# Substitutions in a minibinder against EutQ

The target is the ethanolamine utilization protein EutQ from Pseudomonadota.

Target sequence: MTTEKTLPRVMRFGDLAFQPREEKPEMAQLAEIVGEQDGTPLSAGYARLSNARIEWTVLYDEVVTVMEGSIKIHTPQGVLQAGPLDCIWLPAGTPLIYEAESALIHYCLHPSNWASARTAA

Starting binder sequence: SKNLTIEELKAKFEEIVELALKSENVSEKYKAIFRFNLDIFRDYVEKGEGLSAAKFGLVHVEAALQFYGGLSEEILSKLRELAENLLNYIRANQ

Backbone model:
């Protein structure tokens, strides 16, 4: 580990810069609060979902908290449905479909370097 | 060197899933995951969305190689080969 941890700070929600998701950018925008660049194995941020149906498999352990609206997550074991203040546990390797008309979620996941560690070039 | 069609990639994915479903060492949890993901892949292919199918398939194979238990070396070897083939397809079609 060559990256030292950054100092404690407040990340004000109103100052966050939401960026479109790489895939299906019209369906999700994300704002990372903390991640690999902070020298921590944690990544956390917000995602804003709009008329979203997004297929994915998580490469990390993740907890999702719904802040506004509602979300459905389709999994092999059924549909996980959550509204404000509910939390969803998604262990690494879980395939899913994120579905939401309108939702703001907070995510926290481990490890923060999941994307840079992918073998895809 | 050889780039496979999306239909050839689907067939290789189907082969791996068949092996996993027949395995005594792969738990029902992971068998359900293999079925779920093959259904999504097939849906993309049927809709003519080969690039989306390949991108989704690659993420699934990455997850399987890192996190799934009970996979035989035969299955792991085929998953690694499939990952390479999916990546080649993505590079050729993006």
């Amino acid at each position: 580990m060559t990256t030292e941890k950054t100092l404690p700070r407040v990340m004000r929600f109103g100052d966050l810069a939401f960026q479109p998701r790489e895939e299906k950018p019209e369906m999700a925008q994300l704002a990372e609060i903390v991640g690999e660049q902070d020298g921590t194995p944690l990544s956390a941020g917000y995602a804003r979902l709009s008329n979203a149906r997004i297929e994915w498999t998580v490469l990390y352990d993740e907890v999702v908290t719904v802040m506004e609206g509602s979300i459905k997550i389709h999994t092999p074991q059924g549909v996980l449905q959550a509204g404000p203040l509910d939390c969803i546990w998604l262990p690494a390797g879980t395939p899913l479909i994120y579905e939401a008309e309108s939702a703001l979620i907070h995510y926290c996941l481990h490890p923060s370097n999941w994307a840079s560690a992918r073998t895809a070039a | 060197s050889k780039n496979l069609t999306i239909e050839e990639l689907k067939a290789k994915f189907e082969e791996i899933v068949e092996l996993a479903l027949k395995s005594e060492n792969v738990s029902e949890k992971y068998k359900a995951i293999f079925r779920f993901n093959l259904d999504i892949f097939r849906d993309y292919v049927e809709k003519g969305e080969g690039l989306s199918a390949a991108k989704f398939g690659l993420v699934h194979v990455e997850a399987a190689l890192q996190f799934y238990g009970g996979l035989s070396e035969e299955i792991l070897s085929k998953l690694r080969e499939l990952a390479e083939n999916l990546l080649n397809y993505i590079r050729a079609n993006q």

All structures and outcomes here are computational predictions, not measurements.

## Phe67Gln

Problem: Binder Phe67, in helix 3, rests against target Leu59, Ala92 and Gly93. How would Phe67Gln change the binder's engagement with the target?

Solution: It weakens predicted engagement, so the starting design remains the incumbent, the best so far. Glutamine still reaches Ala92 and Gly93 but loses Leu59, whose hydrophobic side chain probably suits an aromatic ring better than a polar amide.

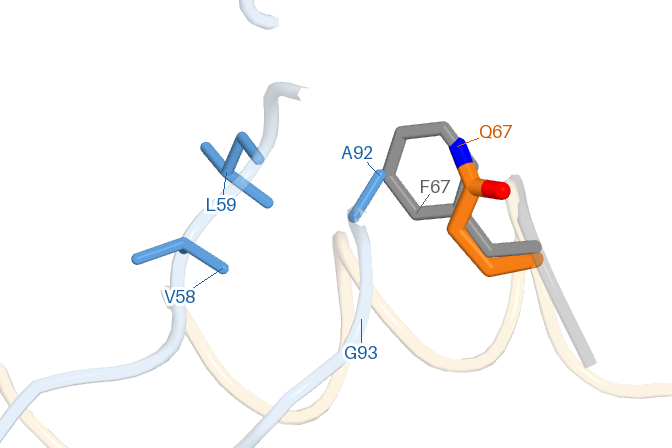
Phe67Gln, with the old side chain gray, the new one orange, and target Leu59, Ala92 and Gly93 blue. Dashes in these pictures mark polar contacts in a single prediction; the text goes by what most predictions agree on, which may be fewer bonds.

## Phe36Ala

Problem: Binder Phe36, in helix 2, nestles among target His74, Thr75, Pro76, Pro95 and Leu96. Does Phe36Ala make this binder stickier?

Solution: No, it is predicted to be far less sticky. The mutant cannot be placed reliably on the target, which suggests that the ring anchors the interface in a way a methyl group cannot.

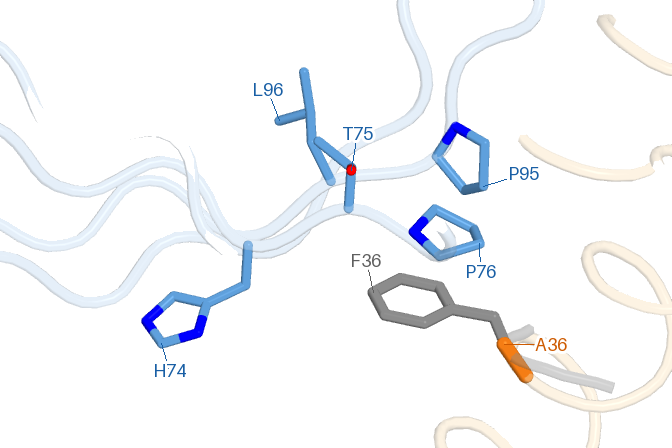
Phe36Ala beside target His74, Thr75, Pro76, Pro95 and Leu96.

## Phe36Leu

Problem: The same binder ring lies against target Pro76, Pro95 and their neighbors. True or false: Phe36Leu makes the design a weaker binder.

Solution: True, predicted binding becomes much weaker. Again no dependable bound arrangement emerges. Hydrophobicity alone seems insufficient, perhaps because prolines stack better against a flat aromatic face.

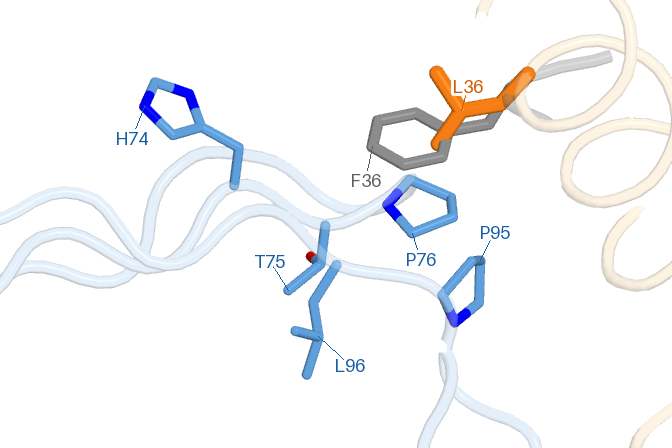
Phe36Leu beside target His74, Thr75, Pro76, Pro95 and Leu96.

## Glu62Ala

Problem: Binder Glu62, in helix 3, forms a salt bridge with target Arg118. Would Glu62Ala make the binder better?

Solution: Probably not; it looks far worse. Alanine still touches Arg118, and binder Phe36 gains target Ile97, but the salt bridge is gone. Losing that charge pairing likely explains the drop.

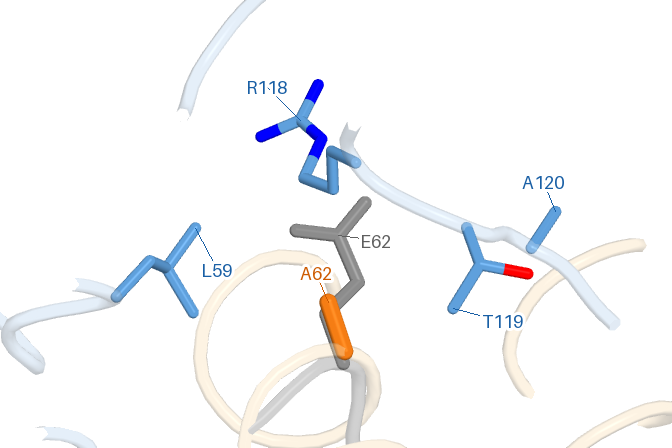
Glu62Ala near target Leu59, Arg118, Thr119 and Ala120.

## Ile33Ser

Problem: Binder Ile33, in helix 2, leans on target Pro95. Is Ile33Ser an upgrade over the incumbent for binding?

Solution: Yes, it is a predicted upgrade, and this mutant becomes the incumbent. Serine keeps the Pro95 contact and binder Phe36 gains target Ile97, although binder Tyr68 loses its packing and hydrogen bond with target Gly93. A smaller side chain may let helix 2 settle better, but these mixed changes leave the cause uncertain.

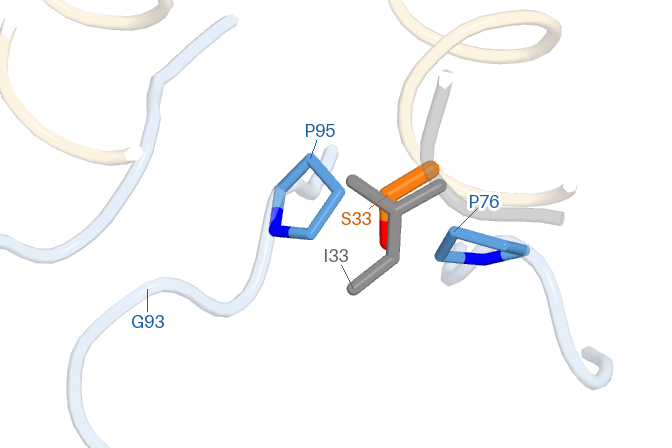
Ile33Ser near target Pro76, Gly93 and Pro95.

## Asn37Ala

Problem: Binder Asn37, one turn farther along helix 2, also meets target Pro95. How would Asn37Ala change engagement?

Solution: It greatly strengthens predicted engagement, and the new incumbent carries both Ser33 and Ala37. Alanine stays against Pro95, binder His60 now joins it there, and binder Tyr68 regains its packing and hydrogen bond with the backbone of target Gly93. A methyl group probably fits beside the nonpolar proline better than a bulkier amide, letting the surfaces close together.

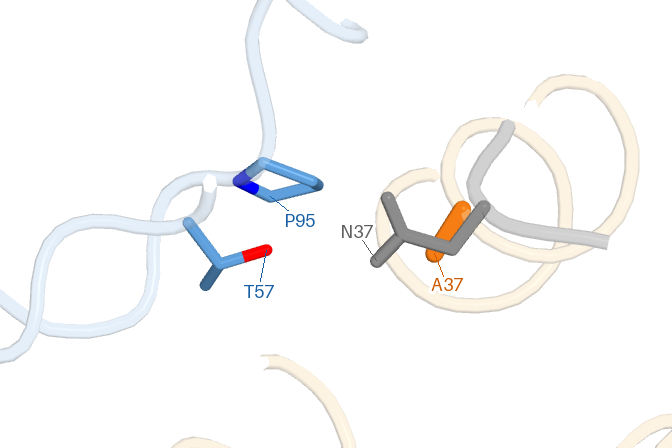
Asn37Ala beside target Thr57 and Pro95.

## Lys29Arg

Problem: Binder Lys29, in helix 2, only grazes target Gln77. Does Lys29Arg make the binder stickier?

Solution: No, it is modelled as about equally sticky, so the incumbent stays. Arginine brushes target Gln77 and Pro91, contacts apparently too slight to matter.

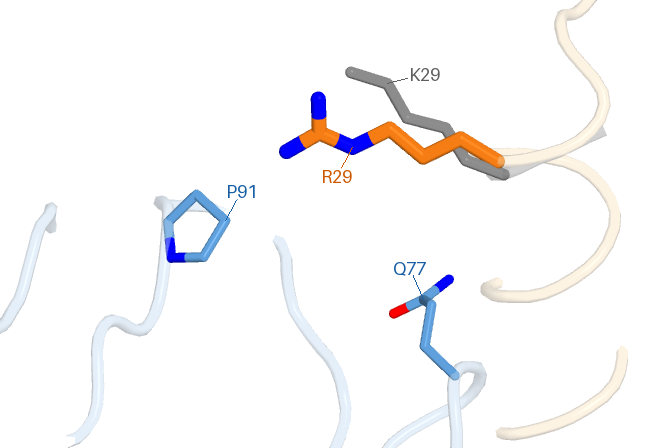
Lys29Arg near target Gln77 and Pro91.

## Arg91Ala

Problem: Binder Arg91, in helix 4, makes marginal contact with target Ala120. True or false: Arg91Ala weakens binding.

Solution: False; predicted binding barely shifts, and the substitution is not kept. Alanine has no consistent target contact, suggesting that arginine's long reach adds little.

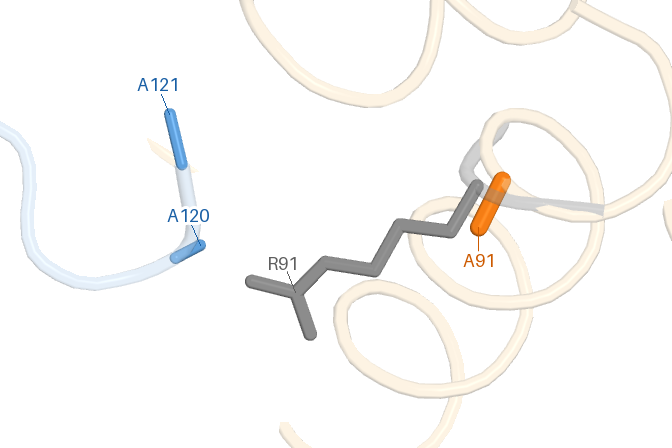
Arg91Ala near target Ala120 and Ala121.

## His60Phe

Problem: Binder His60, in helix 3, hydrogen-bonds to target Thr57 and lies against Pro95. Would His60Phe make the binder better?

Solution: Probably not; it looks unchanged, and histidine stays. Phenylalanine retains Pro95 but cannot make the hydrogen bond. Either that bond is worth little or the more hydrophobic ring offsets its loss.

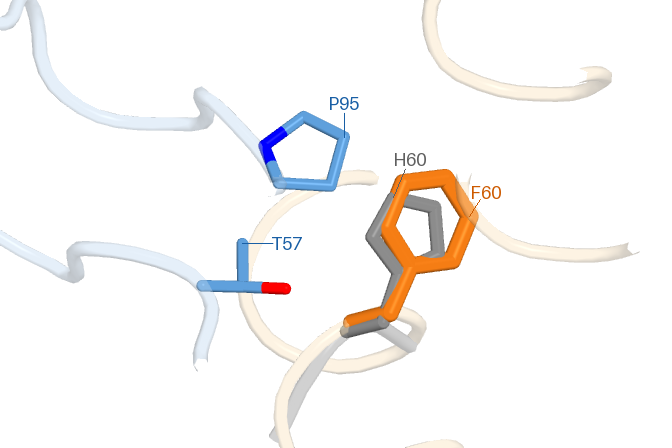
His60Phe beside target Thr57 and Pro95.

## Tyr44Thr

Problem: Binder Tyr44, in helix 2, presses against target Glu55 and hydrogen-bonds to it. Is Tyr44Thr an upgrade over the incumbent?

Solution: No, it is a predicted sideways move and is not adopted. Threonine makes no lasting target contact, and binder Phe36 loses target Ile97. Tyrosine's hydrogen bond may bring little net gain because water can also satisfy the glutamate.

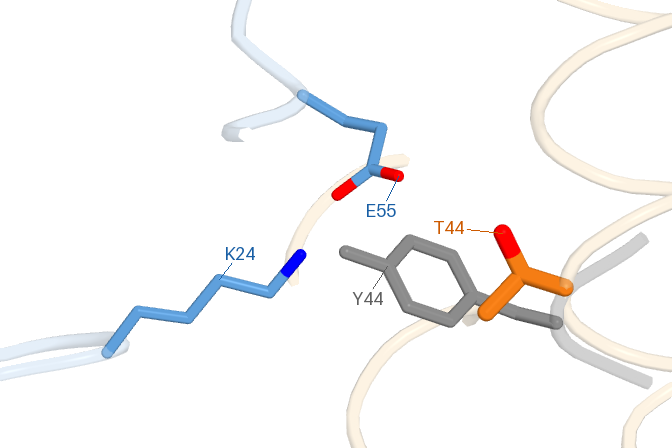
Tyr44Thr near target Lys24 and Glu55.

## Ala63Gln

Problem: Binder Ala63, in helix 3, sits against target Thr57. How would Ala63Gln change engagement?

Solution: It sharply weakens predicted engagement. Glutamine reaches target Thr57, Leu59 and Gly93, but binder Phe67 loses Leu59 and Gly93, and binder Lys55 loses its packing against target Glu23. The longer side chain seems to act as a wedge, displacing better contacts than it supplies.

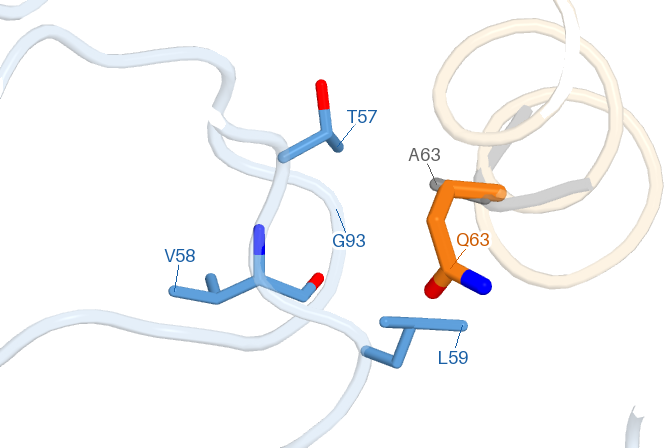
Ala63Gln beside target Thr57, Val58, Leu59 and Gly93.

## Tyr44Ser

Problem: The incumbent's Tyr44 still touches and hydrogen-bonds to target Glu55. Does Tyr44Ser make the binder stickier?

Solution: No, it is predicted to be about as sticky, so tyrosine remains. Serine falls short of the target, while binder Leu58 picks up target Ala120. As with threonine, the ring and its hydrogen bond appear dispensable.

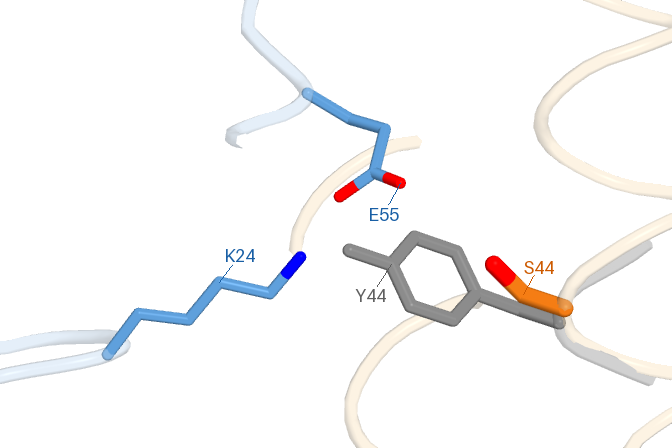
Tyr44Ser near target Lys24 and Glu55.

## Leu58Glu

Problem: Binder Leu58, in helix 3, just skims target Arg118. True or false: Leu58Glu makes the design a weaker binder.

Solution: False; computed binding hardly moves, and the incumbent stands. Glutamate does form a salt bridge with Arg118. That arginine already pairs with binder Glu62, however, so a second acid may add little.

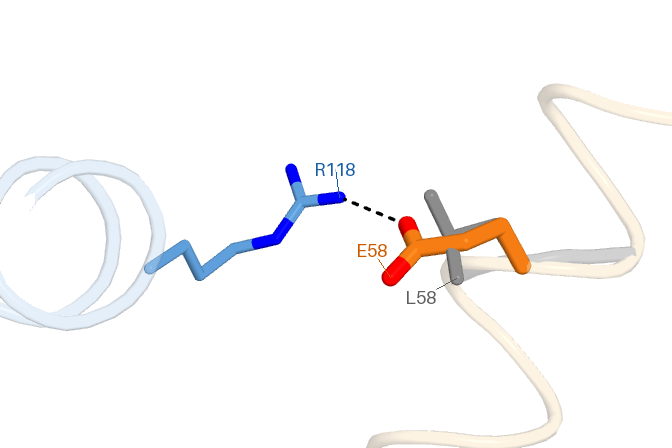
Leu58Glu beside target Arg118.

## Ala37Arg

Problem: The incumbent's Ala37, in helix 2, tucks against target Pro95. Would Ala37Arg make the binder better?

Solution: Probably not; it looks worse. Arginine forms a salt bridge with target Glu55 and hydrogen bonds to target Thr57 and the Trp56 backbone. Yet packing is lost between binder Lys55 and target Glu23, and between binder Phe67 and target Gly93. Accommodating the bulk likely costs more than the polar bonds repay.

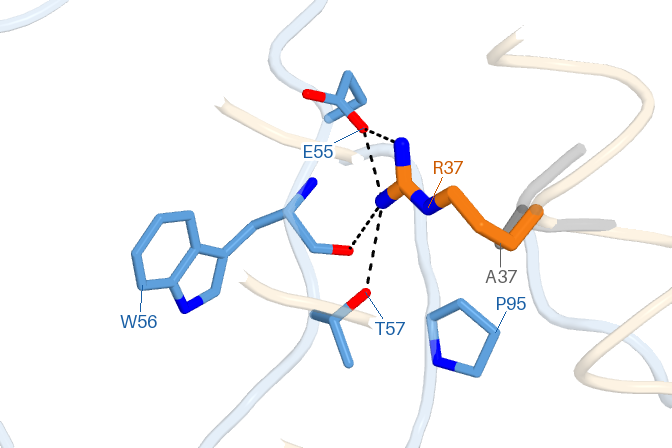
Ala37Arg among target Glu55, Trp56, Thr57 and Pro95.

## Ala37Leu

Problem: Binder Ala37 offers target Pro95 a methyl group. Is Ala37Leu an upgrade over the incumbent for binding?

Solution: No, it is a large predicted downgrade. Leucine holds no stable target contact, although binder Val59 gains target Arg118. The site seems to need smallness more than hydrophobicity, and leucine lacks the polar bonds that may partly compensate for arginine's size.

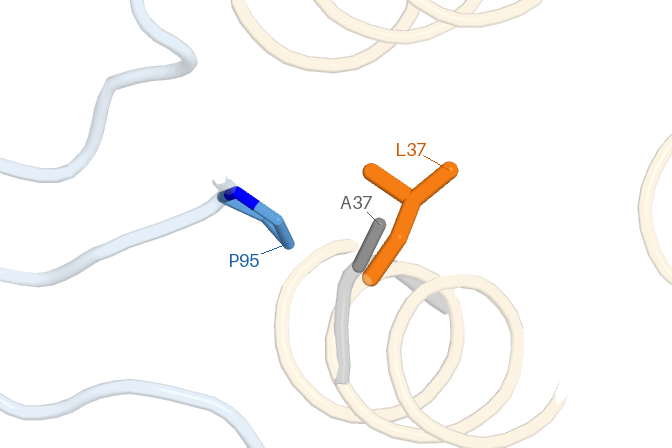
Ala37Leu near target Pro95.

## Ala32Leu

Problem: Binder Ala32, in helix 2, lightly brushes target Pro76 and Gln77. How would Ala32Leu change engagement?

Solution: It leaves predicted engagement essentially unchanged and is not carried forward. Leucine makes the same glancing contacts, so its extra carbons probably lie outside the interface.

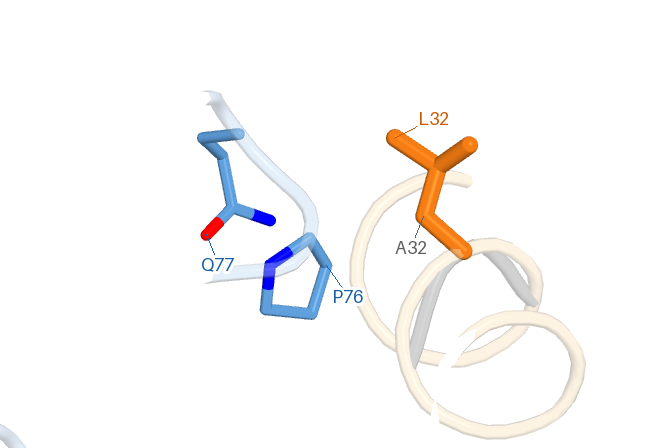
Ala32Leu near target Pro76 and Gln77.

## Arg91Leu

Problem: From helix 4, binder Arg91 scarcely reaches target Ala120. Does Arg91Leu make the binder stickier?

Solution: No, it is expected to be about equally sticky, and arginine stays. Like alanine, leucine finds no regular partner on the target, suggesting that neither charge nor size matters much here.

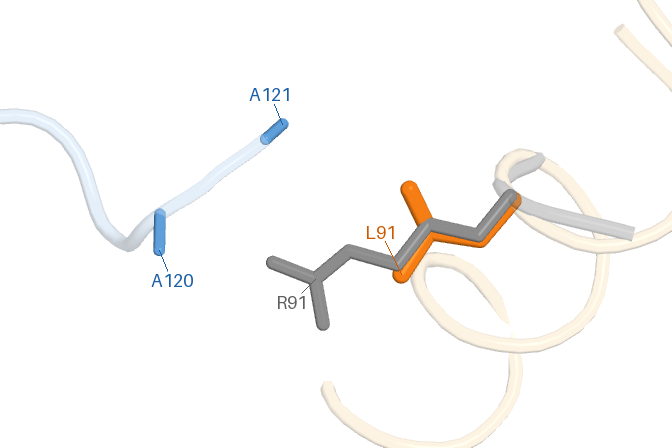
Arg91Leu near target Ala120 and Ala121.

## His60Ser

Problem: Binder His60 touches target Pro95 while hydrogen-bonding to target Thr57. True or false: His60Ser weakens binding.

Solution: False; predicted binding stays about level, and the incumbent holds. Serine keeps the hydrogen bond but loses Pro95, while binder Ala63 gains target Gly93 and binder Val59 loses target Thr57. Taken with the phenylalanine mutant, this suggests that either of histidine's contacts can be spared individually.

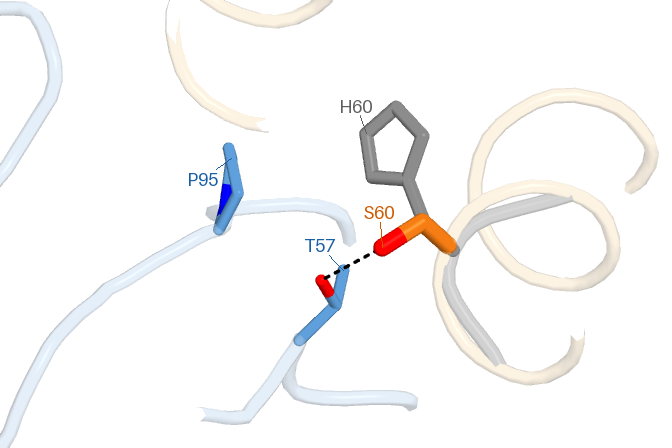
His60Ser beside target Thr57 and Pro95.

## The best design: Ile33Ser with Asn37Ala

The final incumbent carries Ile33Ser and Asn37Ala. It is predicted to bind far better than the starting design, with a confidently modelled interface.

Final binder sequence: SKNLTIEELKAKFEEIVELALKSENVSEKYKASFRFALDIFRDYVEKGEGLSAAKFGLVHVEAALQFYGGLSEEILSKLRELAENLLNYIRANQ

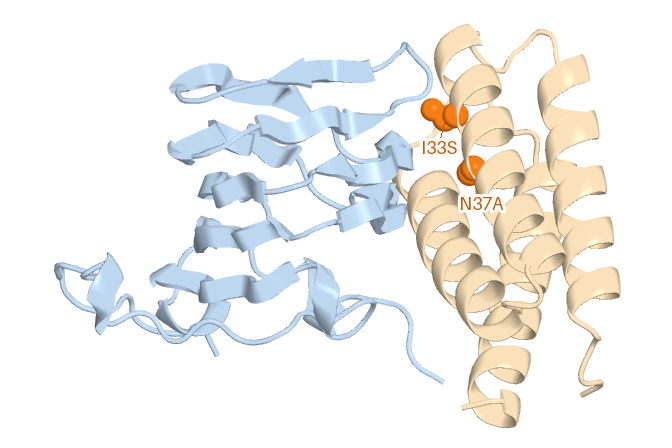
The whole final complex, with the target pale blue, the binder pale orange, and the Ile33Ser and Asn37Ala side chains as orange spheres.

## What EutQ wants from a binder

The predictions favor an interface carried by binder helices 2 and 3. They call for an aromatic ring at position 36 against target Pro76 and Pro95, an acid at 62 to pair with target Arg118, and a large hydrophobic side chain at 67 against target Leu59.

Around these anchors they favor small residues: serine over isoleucine at 33 and alanine at 37, both facing target Pro95, and alanine at 63, facing target Thr57. Binder positions 29, 32, 44, 58, 60 and 91 tolerate the substitutions tried without clear gain.

The changes to avoid are removing the rings at 36 and 67, neutralizing 62, and adding bulk at 37 or 63. In these models, extra contacts are a poor trade when they disturb the packing around them.